Redesigning an antibody against ribosomal protein eS17

The target is small ribosomal subunit protein eS17 from a Candidatus Bathyarchaeota archaeon.

Target sequence: MGKIYDSRIKGIARMLLLKYGDRFKDDYYANKEALKKIAKFRSKKLLNRVAGYITSVKSSAGKNQQEEVVEVGEG

Starting antibody Fv, numbered sequentially along each chain: VH: QVQLEQSGAEVKKPGSSVKVSCKASGPTFTSRYLSWVRQAPGQGLEWMGRINPNSGNTNYAQKFQGRVTFTADKSTATSYMELRSLKSEDTAVYYCARGFSSGLGMDLKVWGLGTTVTVSS VL: DIVMTQSPLSLPVIPGEPASISCRSSQSFNGKYADLNLDWYLQKPGQSPQLLIYLVLLQISGVPDRFSGSGSGTDFTLTISRVEAEDVGVYYCLQRGVGGSATFGGGTKLEIK

All structures here are modeled, and every effect on binding is a prediction that no experiment has tested.

Problem: What does the first step, light-chain L58I in CDR-L2, do to the starting design?

Solution: Predicted affinity falls, so the starting design remains the reference, the best so far. Light-chain Leu58 nestles against target Leu16, Ala39 and Phe41, but with isoleucine the model finds no reliable binding position. Isoleucine is just as oily but branches closer to the backbone, so shape may matter here, though no trustworthy structure confirms it.

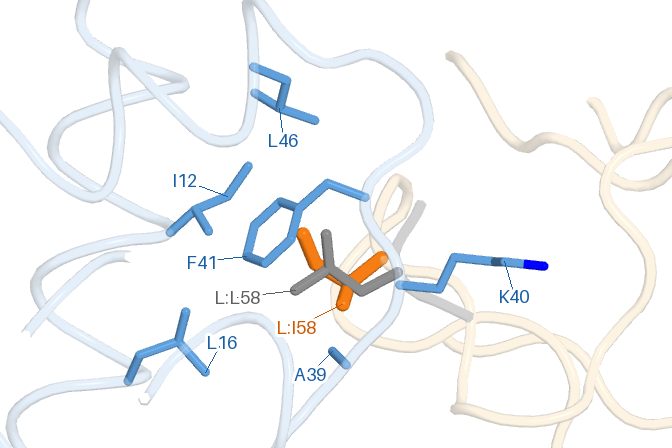
Light-chain L58I near target Leu16, Ala39 and Phe41, with the old side chain gray, the new one orange and target residues blue. In every panel, a dashed line is a polar contact in that particular model; the text follows the consensus of the predictions, so the two can differ.

Problem: How does heavy-chain L104F, in CDR-H3, compare with the reference?

Solution: Predicted affinity is about the same, and the swap is dropped. Leucine rests on target Leu18, whereas the larger ring lies against Lys19 and Tyr20. Light-chain Lys32 gains a salt bridge to target Glu68, while heavy-chain Arg50 stops lying against target Glu74. These exchanges seem to cancel.

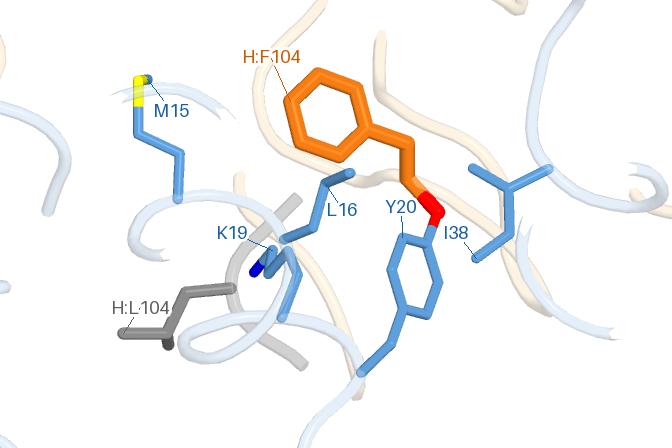
Heavy-chain L104F near target Lys19 and Tyr20, with the old binder laid onto the new pose.

Problem: What follows from heavy-chain F100Q, which replaces a CDR-H3 ring with a neutral polar group?

Solution: Predicted affinity hardly moves, and the reference stands. Phenylalanine only grazes target Tyr20, and glutamine finds no lasting partner. Heavy-chain Leu104 also leaves target Leu18. The ring apparently contributes little in this design.

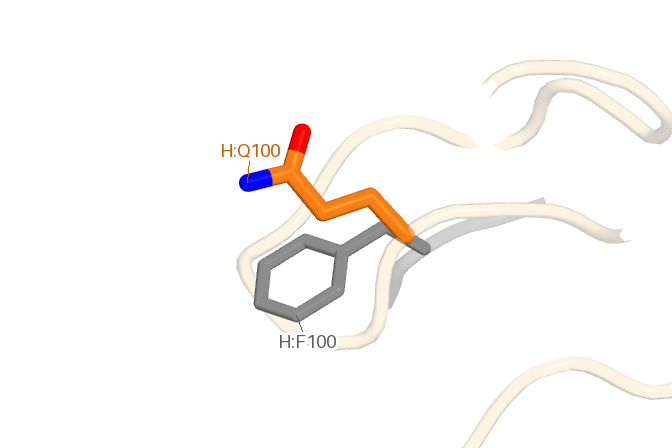
Heavy-chain F100Q, with the old binder laid onto the new pose and no target residue close enough to draw.

Problem: Light-chain K32R exchanges one positive side chain for another in CDR-L1. What happens?

Solution: Predicted affinity stays level, so lysine is retained. It brushes target Glu71 and Val72, while arginine forms a salt bridge with Glu68. Heavy-chain Leu104 adds a backbone hydrogen bond to target Lys19. The bridge may be worth little because this acidic stretch is a loop, probably mobile and exposed to water.

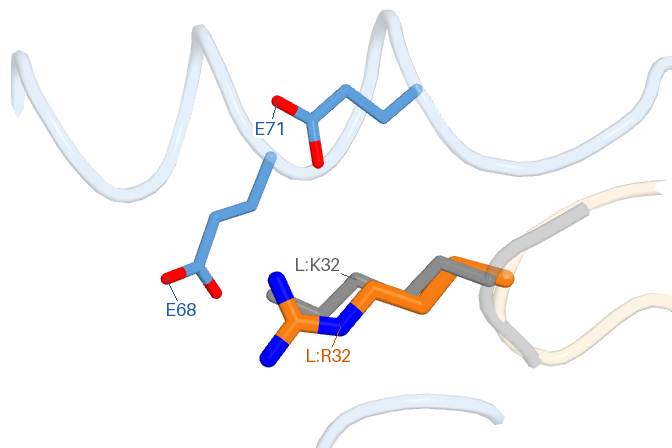
Light-chain K32R beside target Glu68 and Glu71.

Problem: What is the effect of a negative charge in CDR-H3, through heavy-chain S101E?

Solution: No real change in affinity is predicted, and the reference stays. Serine touches target Tyr20 and hydrogen-bonds to Arg23. Glutamate could in principle pair with that arginine, but it holds no steady contact. The contacts do not explain why the loss costs so little.

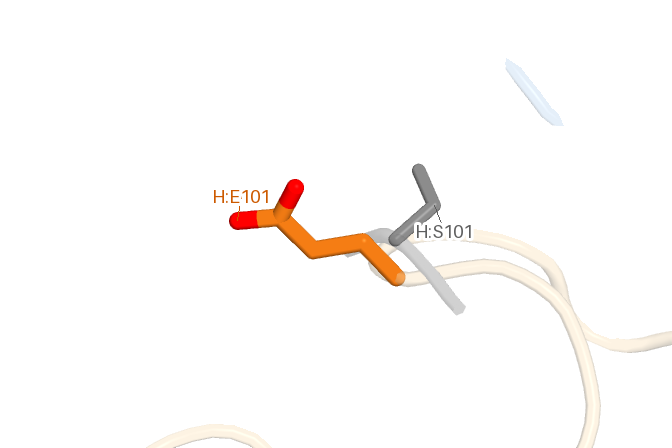
Heavy-chain S101E, with the old binder laid onto the new pose and no target residue near enough to show.

Problem: How does the design respond when heavy-chain R50M removes a charge from CDR-H2?

Solution: Predicted affinity holds steady, and the swap is set aside. Arginine forms a salt bridge with target Glu74, which methionine merely skims. Light-chain Leu57 gains contact with target Ile12, while heavy-chain Leu104 loses target Leu18 and light-chain Arg96 no longer rests on target Gly75. Again, a bridge to the acidic tail looks dispensable.

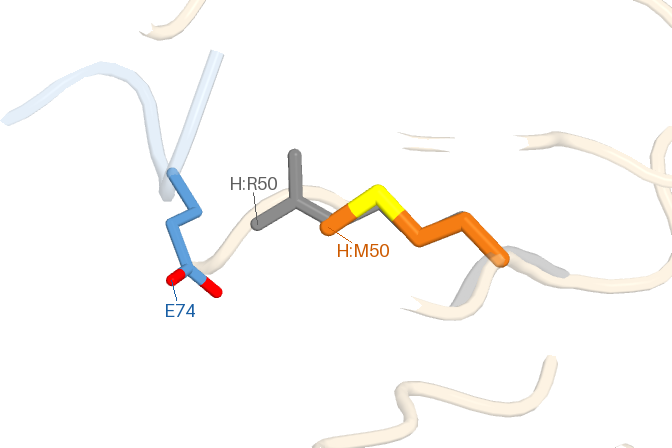
Heavy-chain R50M near target Glu74, with the old binder laid onto the new pose.

Problem: This step combines heavy-chain S102D in CDR-H3 with light-chain K32S in CDR-L1. How does the pair fare?

Solution: Predicted affinity falls, and neither swap is kept. Heavy-chain Ser102 sits at the edge of target Lys19 and Asp22, and light-chain Lys32 near target Glu71 and Val72. The variant has no dependable modeled position. Aspartate might repel Asp22, or the acidic tail might miss the lysine, but the two effects cannot be separated.

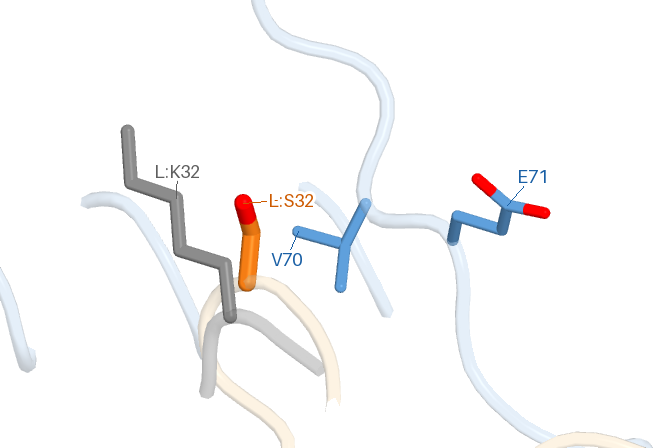
Light-chain K32S, one swap of the pair, near target Val70 and Glu71.

Problem: What comes of adding a ring to CDR-L3 with light-chain G100F?

Solution: Predicted affinity is essentially unchanged, so glycine stays. It scarcely reaches target Glu74, whereas phenylalanine leans against that residue. Light-chain Arg96 meanwhile stops resting on target Gly75. A charged tail probably offers an oily ring little reward.

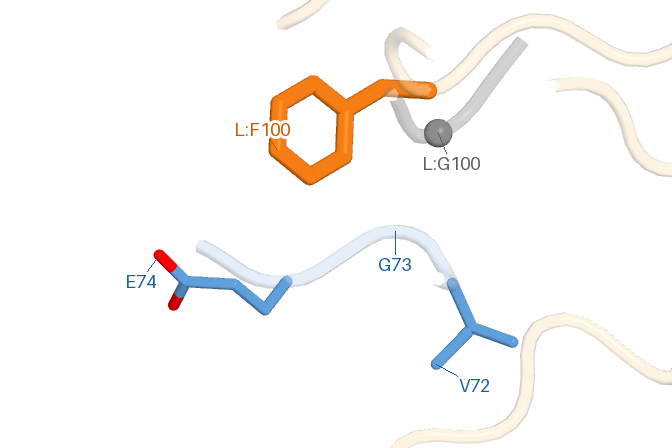
Light-chain G100F beside target Val72, Gly73 and Glu74.

Problem: What happens when heavy-chain S102R joins light-chain L36F, in CDR-L1?

Solution: Predicted affinity falls, leaving the reference in place. Light-chain Leu36 lies against target Gly11 and Ile12, and heavy-chain Ser102 is on the fringe of target Lys19 and Asp22. With both enlarged, the model cannot place the antibody with confidence. Crowding is plausible, but this step cannot assign it to either swap.

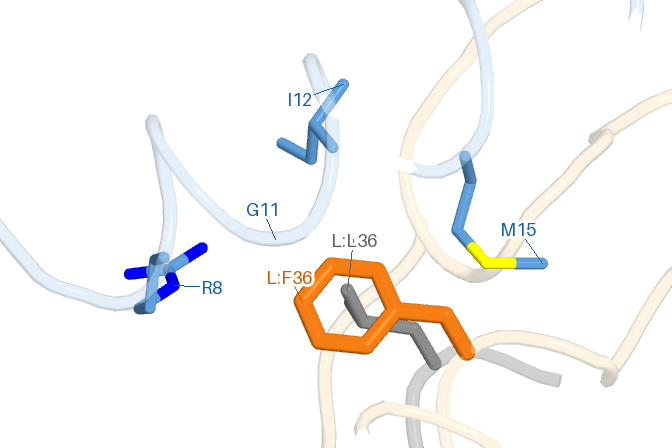
Light-chain L36F, one swap of the pair, near target Arg8, Gly11, Ile12 and Met15.

Problem: Light-chain Y54I changes a framework residue just before CDR-L2. What is the result?

Solution: Predicted affinity rises sharply, and this design becomes the reference. Tyrosine presses against target Lys19 and hydrogen-bonds to it, while isoleucine only lightly touches Leu16, Tyr20 and Ile38. The gains appear elsewhere. Light-chain Leu57 meets target Ile12, light-chain Ser61 forms a backbone hydrogen bond with target Ile38, and heavy-chain Ser102 hydrogen-bonds to target Asp22. Heavy-chain Arg50 and light-chain Arg96 lose some contact with the tail. The smaller side chain may let the surrounding loops settle better against the target's helices.

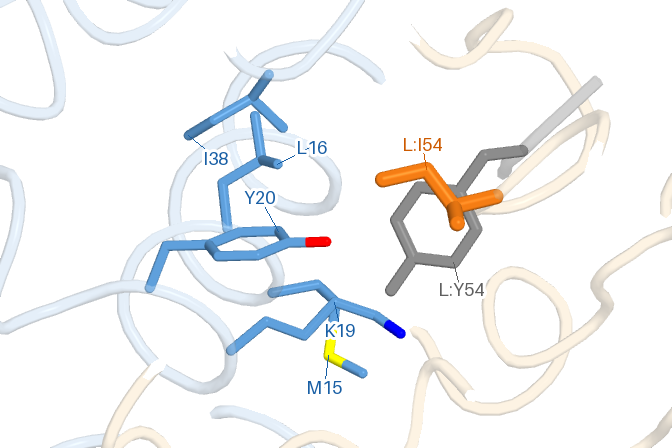
Light-chain Y54I among target Leu16, Lys19, Tyr20 and Ile38.

Problem: Next door in CDR-L2, what does light-chain L55F do?

Solution: Predicted affinity falls steeply, and leucine is kept. Both side chains touch target Met15, Leu16 and Lys19. With the ring, however, light-chain Ser61 loses its hydrogen bonds to the backbone of target Lys37 and Ile38, and heavy-chain Ser101 leaves target Tyr20. The extra bulk probably holds its neighbors away from the surface.

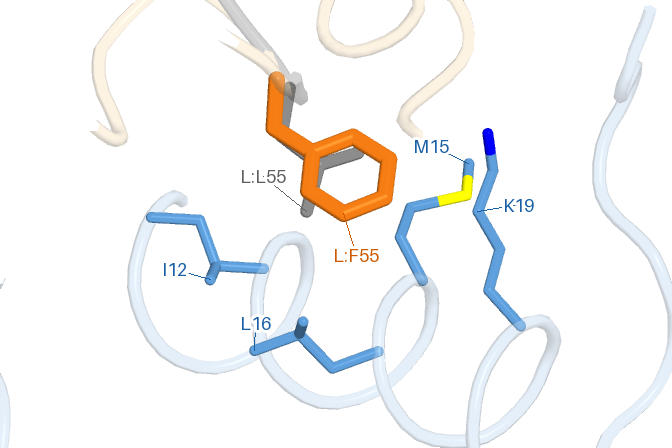
Light-chain L55F against target Met15, Leu16 and Lys19.

Problem: How does light-chain Q59L, a polar-to-oily swap in CDR-L2, turn out?

Solution: Predicted affinity rises, and the swap joins Y54I in the reference. Both residues lie against target Lys40 and share a backbone hydrogen bond with it. Light-chain Ser61 loses its bond to target Ile38, so the contacts alone do not explain the gain. Leucine may be a better match for the hydrocarbon stem of the lysine.

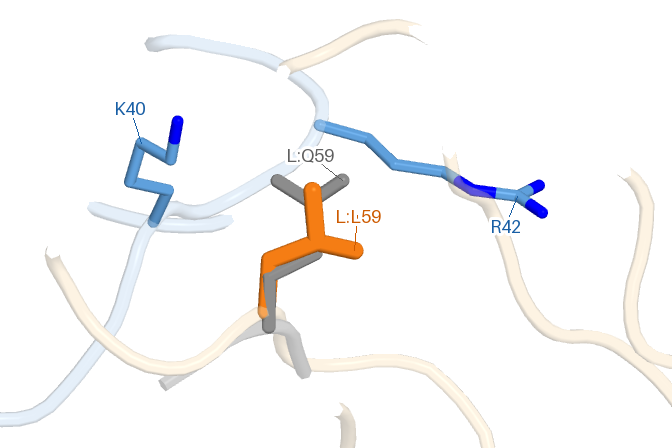
Light-chain Q59L beside target Lys40 and Arg42.

Problem: Back in CDR-H3, what does heavy-chain L104I change?

Solution: Predicted affinity remains much the same, and the swap is not adopted. Leucine touches target Leu18 and Glu74 and bonds to the Leu18 backbone. Isoleucine instead makes a backbone hydrogen bond with Lys19. Together with the phenylalanine result, this suggests a position that tolerates several oily shapes.

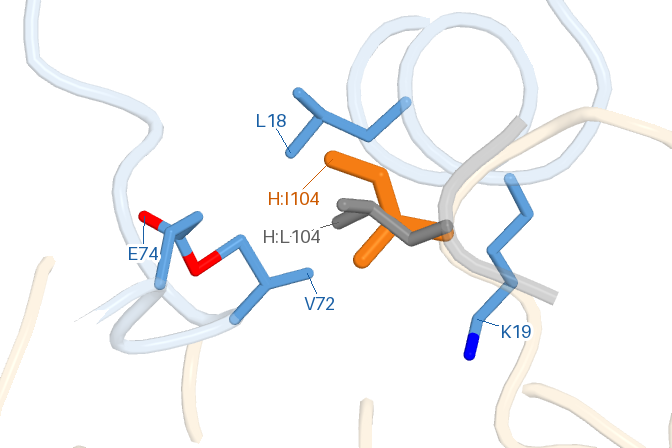
Heavy-chain L104I near target Leu18, Lys19, Val72 and Glu74.

Problem: What does light-chain L36F do on its own, in the current reference?

Solution: A large fall in affinity is predicted, so the reference holds. Leucine covers target Gly11, Ile12 and Met15. Phenylalanine shifts to Arg8 and Gly11, giving up the oily partners. Light-chain Ser68 gains contact with target Arg42, but light-chain Ser61 loses its bond to target Lys37. The ring seems to fit this helix face poorly, which may also account for the earlier paired result.

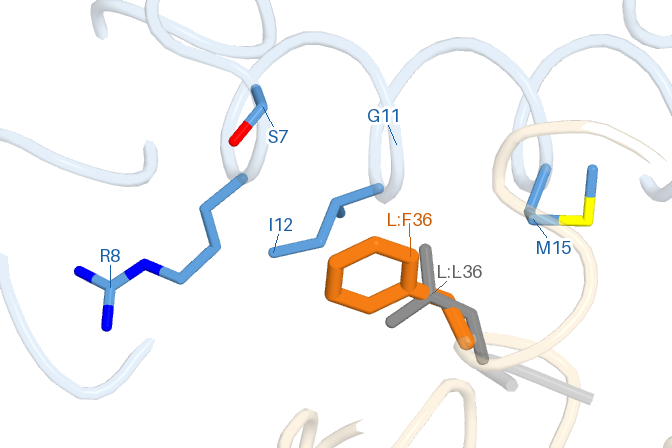
Light-chain L36F near target Arg8, Gly11, Ile12 and Met15.

Problem: What is the joint effect of heavy-chain S101T/S102G in CDR-H3?

Solution: Predicted affinity barely shifts, and both serines stay. Ser101 touches target Tyr20 and bonds to the Lys19 backbone, whereas threonine bonds to Arg23 through its own backbone. Glycine gives up the hydrogen bond from Ser102 to target Asp22. Heavy-chain Leu104 gains a backbone bond with target Lys19, and heavy-chain Met106 meets target Glu74. The loop appears to trade one arrangement for a comparable one.

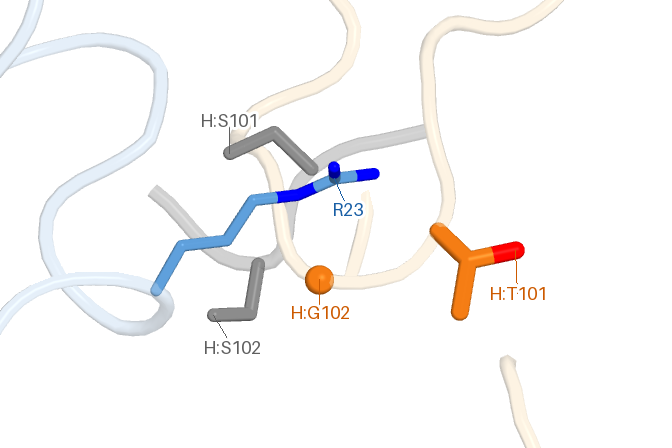
Heavy-chain S101T/S102G near target Arg23, with the old binder laid onto the new pose.

Problem: What happens with acids in both CDR3 loops, heavy-chain F100D with light-chain R96E?

Solution: Predicted affinity rises greatly, and both swaps enter the reference. Heavy-chain Phe100 by now rests on target Tyr20 and Arg23. Aspartate hydrogen-bonds to both and forms a salt bridge with Arg23. Light-chain Arg96 sits close to the like charge of target Lys19, and glutamate turns that pairing into a salt bridge. Heavy-chain Gly103 adds a backbone bond to target Lys19, while light-chain Ser61 loses its bond to target Lys37. Matching charge probably drives the gain, though neither swap is tested alone.

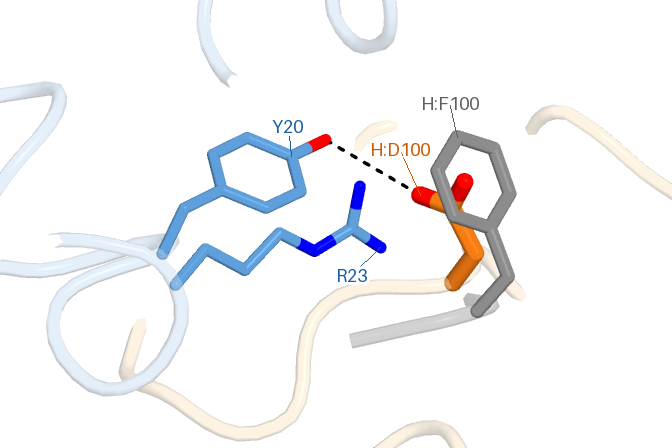
Heavy-chain F100D, one swap of the pair, beside target Tyr20 and Arg23.

The best design overall carries heavy-chain F100D and light-chain Y54I/Q59L/R96E. Its interface is modeled with confidence, and its predicted affinity is far above that of the start.

Final sequence: VH: QVQLEQSGAEVKKPGSSVKVSCKASGPTFTSRYLSWVRQAPGQGLEWMGRINPNSGNTNYAQKFQGRVTFTADKSTATSYMELRSLKSEDTAVYYCARGDSSGLGMDLKVWGLGTTVTVSS VL: DIVMTQSPLSLPVIPGEPASISCRSSQSFNGKYADLNLDWYLQKPGQSPQLLIILVLLLISGVPDRFSGSGSGTDFTLTISRVEAEDVGVYYCLQEGVGGSATFGGGTKLEIK

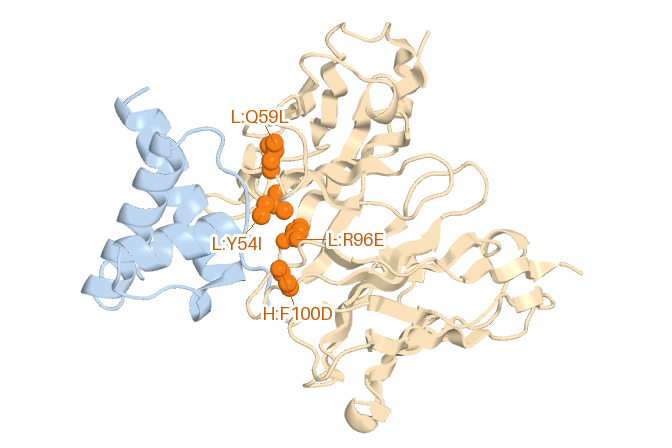
The whole final complex, with the target pale blue, the binder pale orange and side chains that differ from the start as orange spheres.

The predictions favor compact oily side chains over target Gly11, Ile12, Met15, Leu16 and Phe41, supplied by light-chain leucines 36, 55, 57 and 58. They also favor isoleucine over tyrosine at light-chain 54, and leucine at light-chain 59 against target Lys40, which forms a salt bridge with light-chain Asp65. They disfavor phenylalanine at light-chain 36 or 55 and isoleucine at 58.

Around target Lys19, Tyr20 and Arg23, the predictions favor well-placed acids: light-chain Glu96 and heavy-chain Asp100 as a pair, alongside the original heavy-chain Asp107. A positive charge beside Lys19 seems best avoided, while an acid at heavy-chain 101 brings no gain. Heavy-chain 104 accepts several oily residues, and added contacts with the acidic tail earn little. The modeled target chiefly rewards a close fit on its oily helix face and complementary charge just beside it.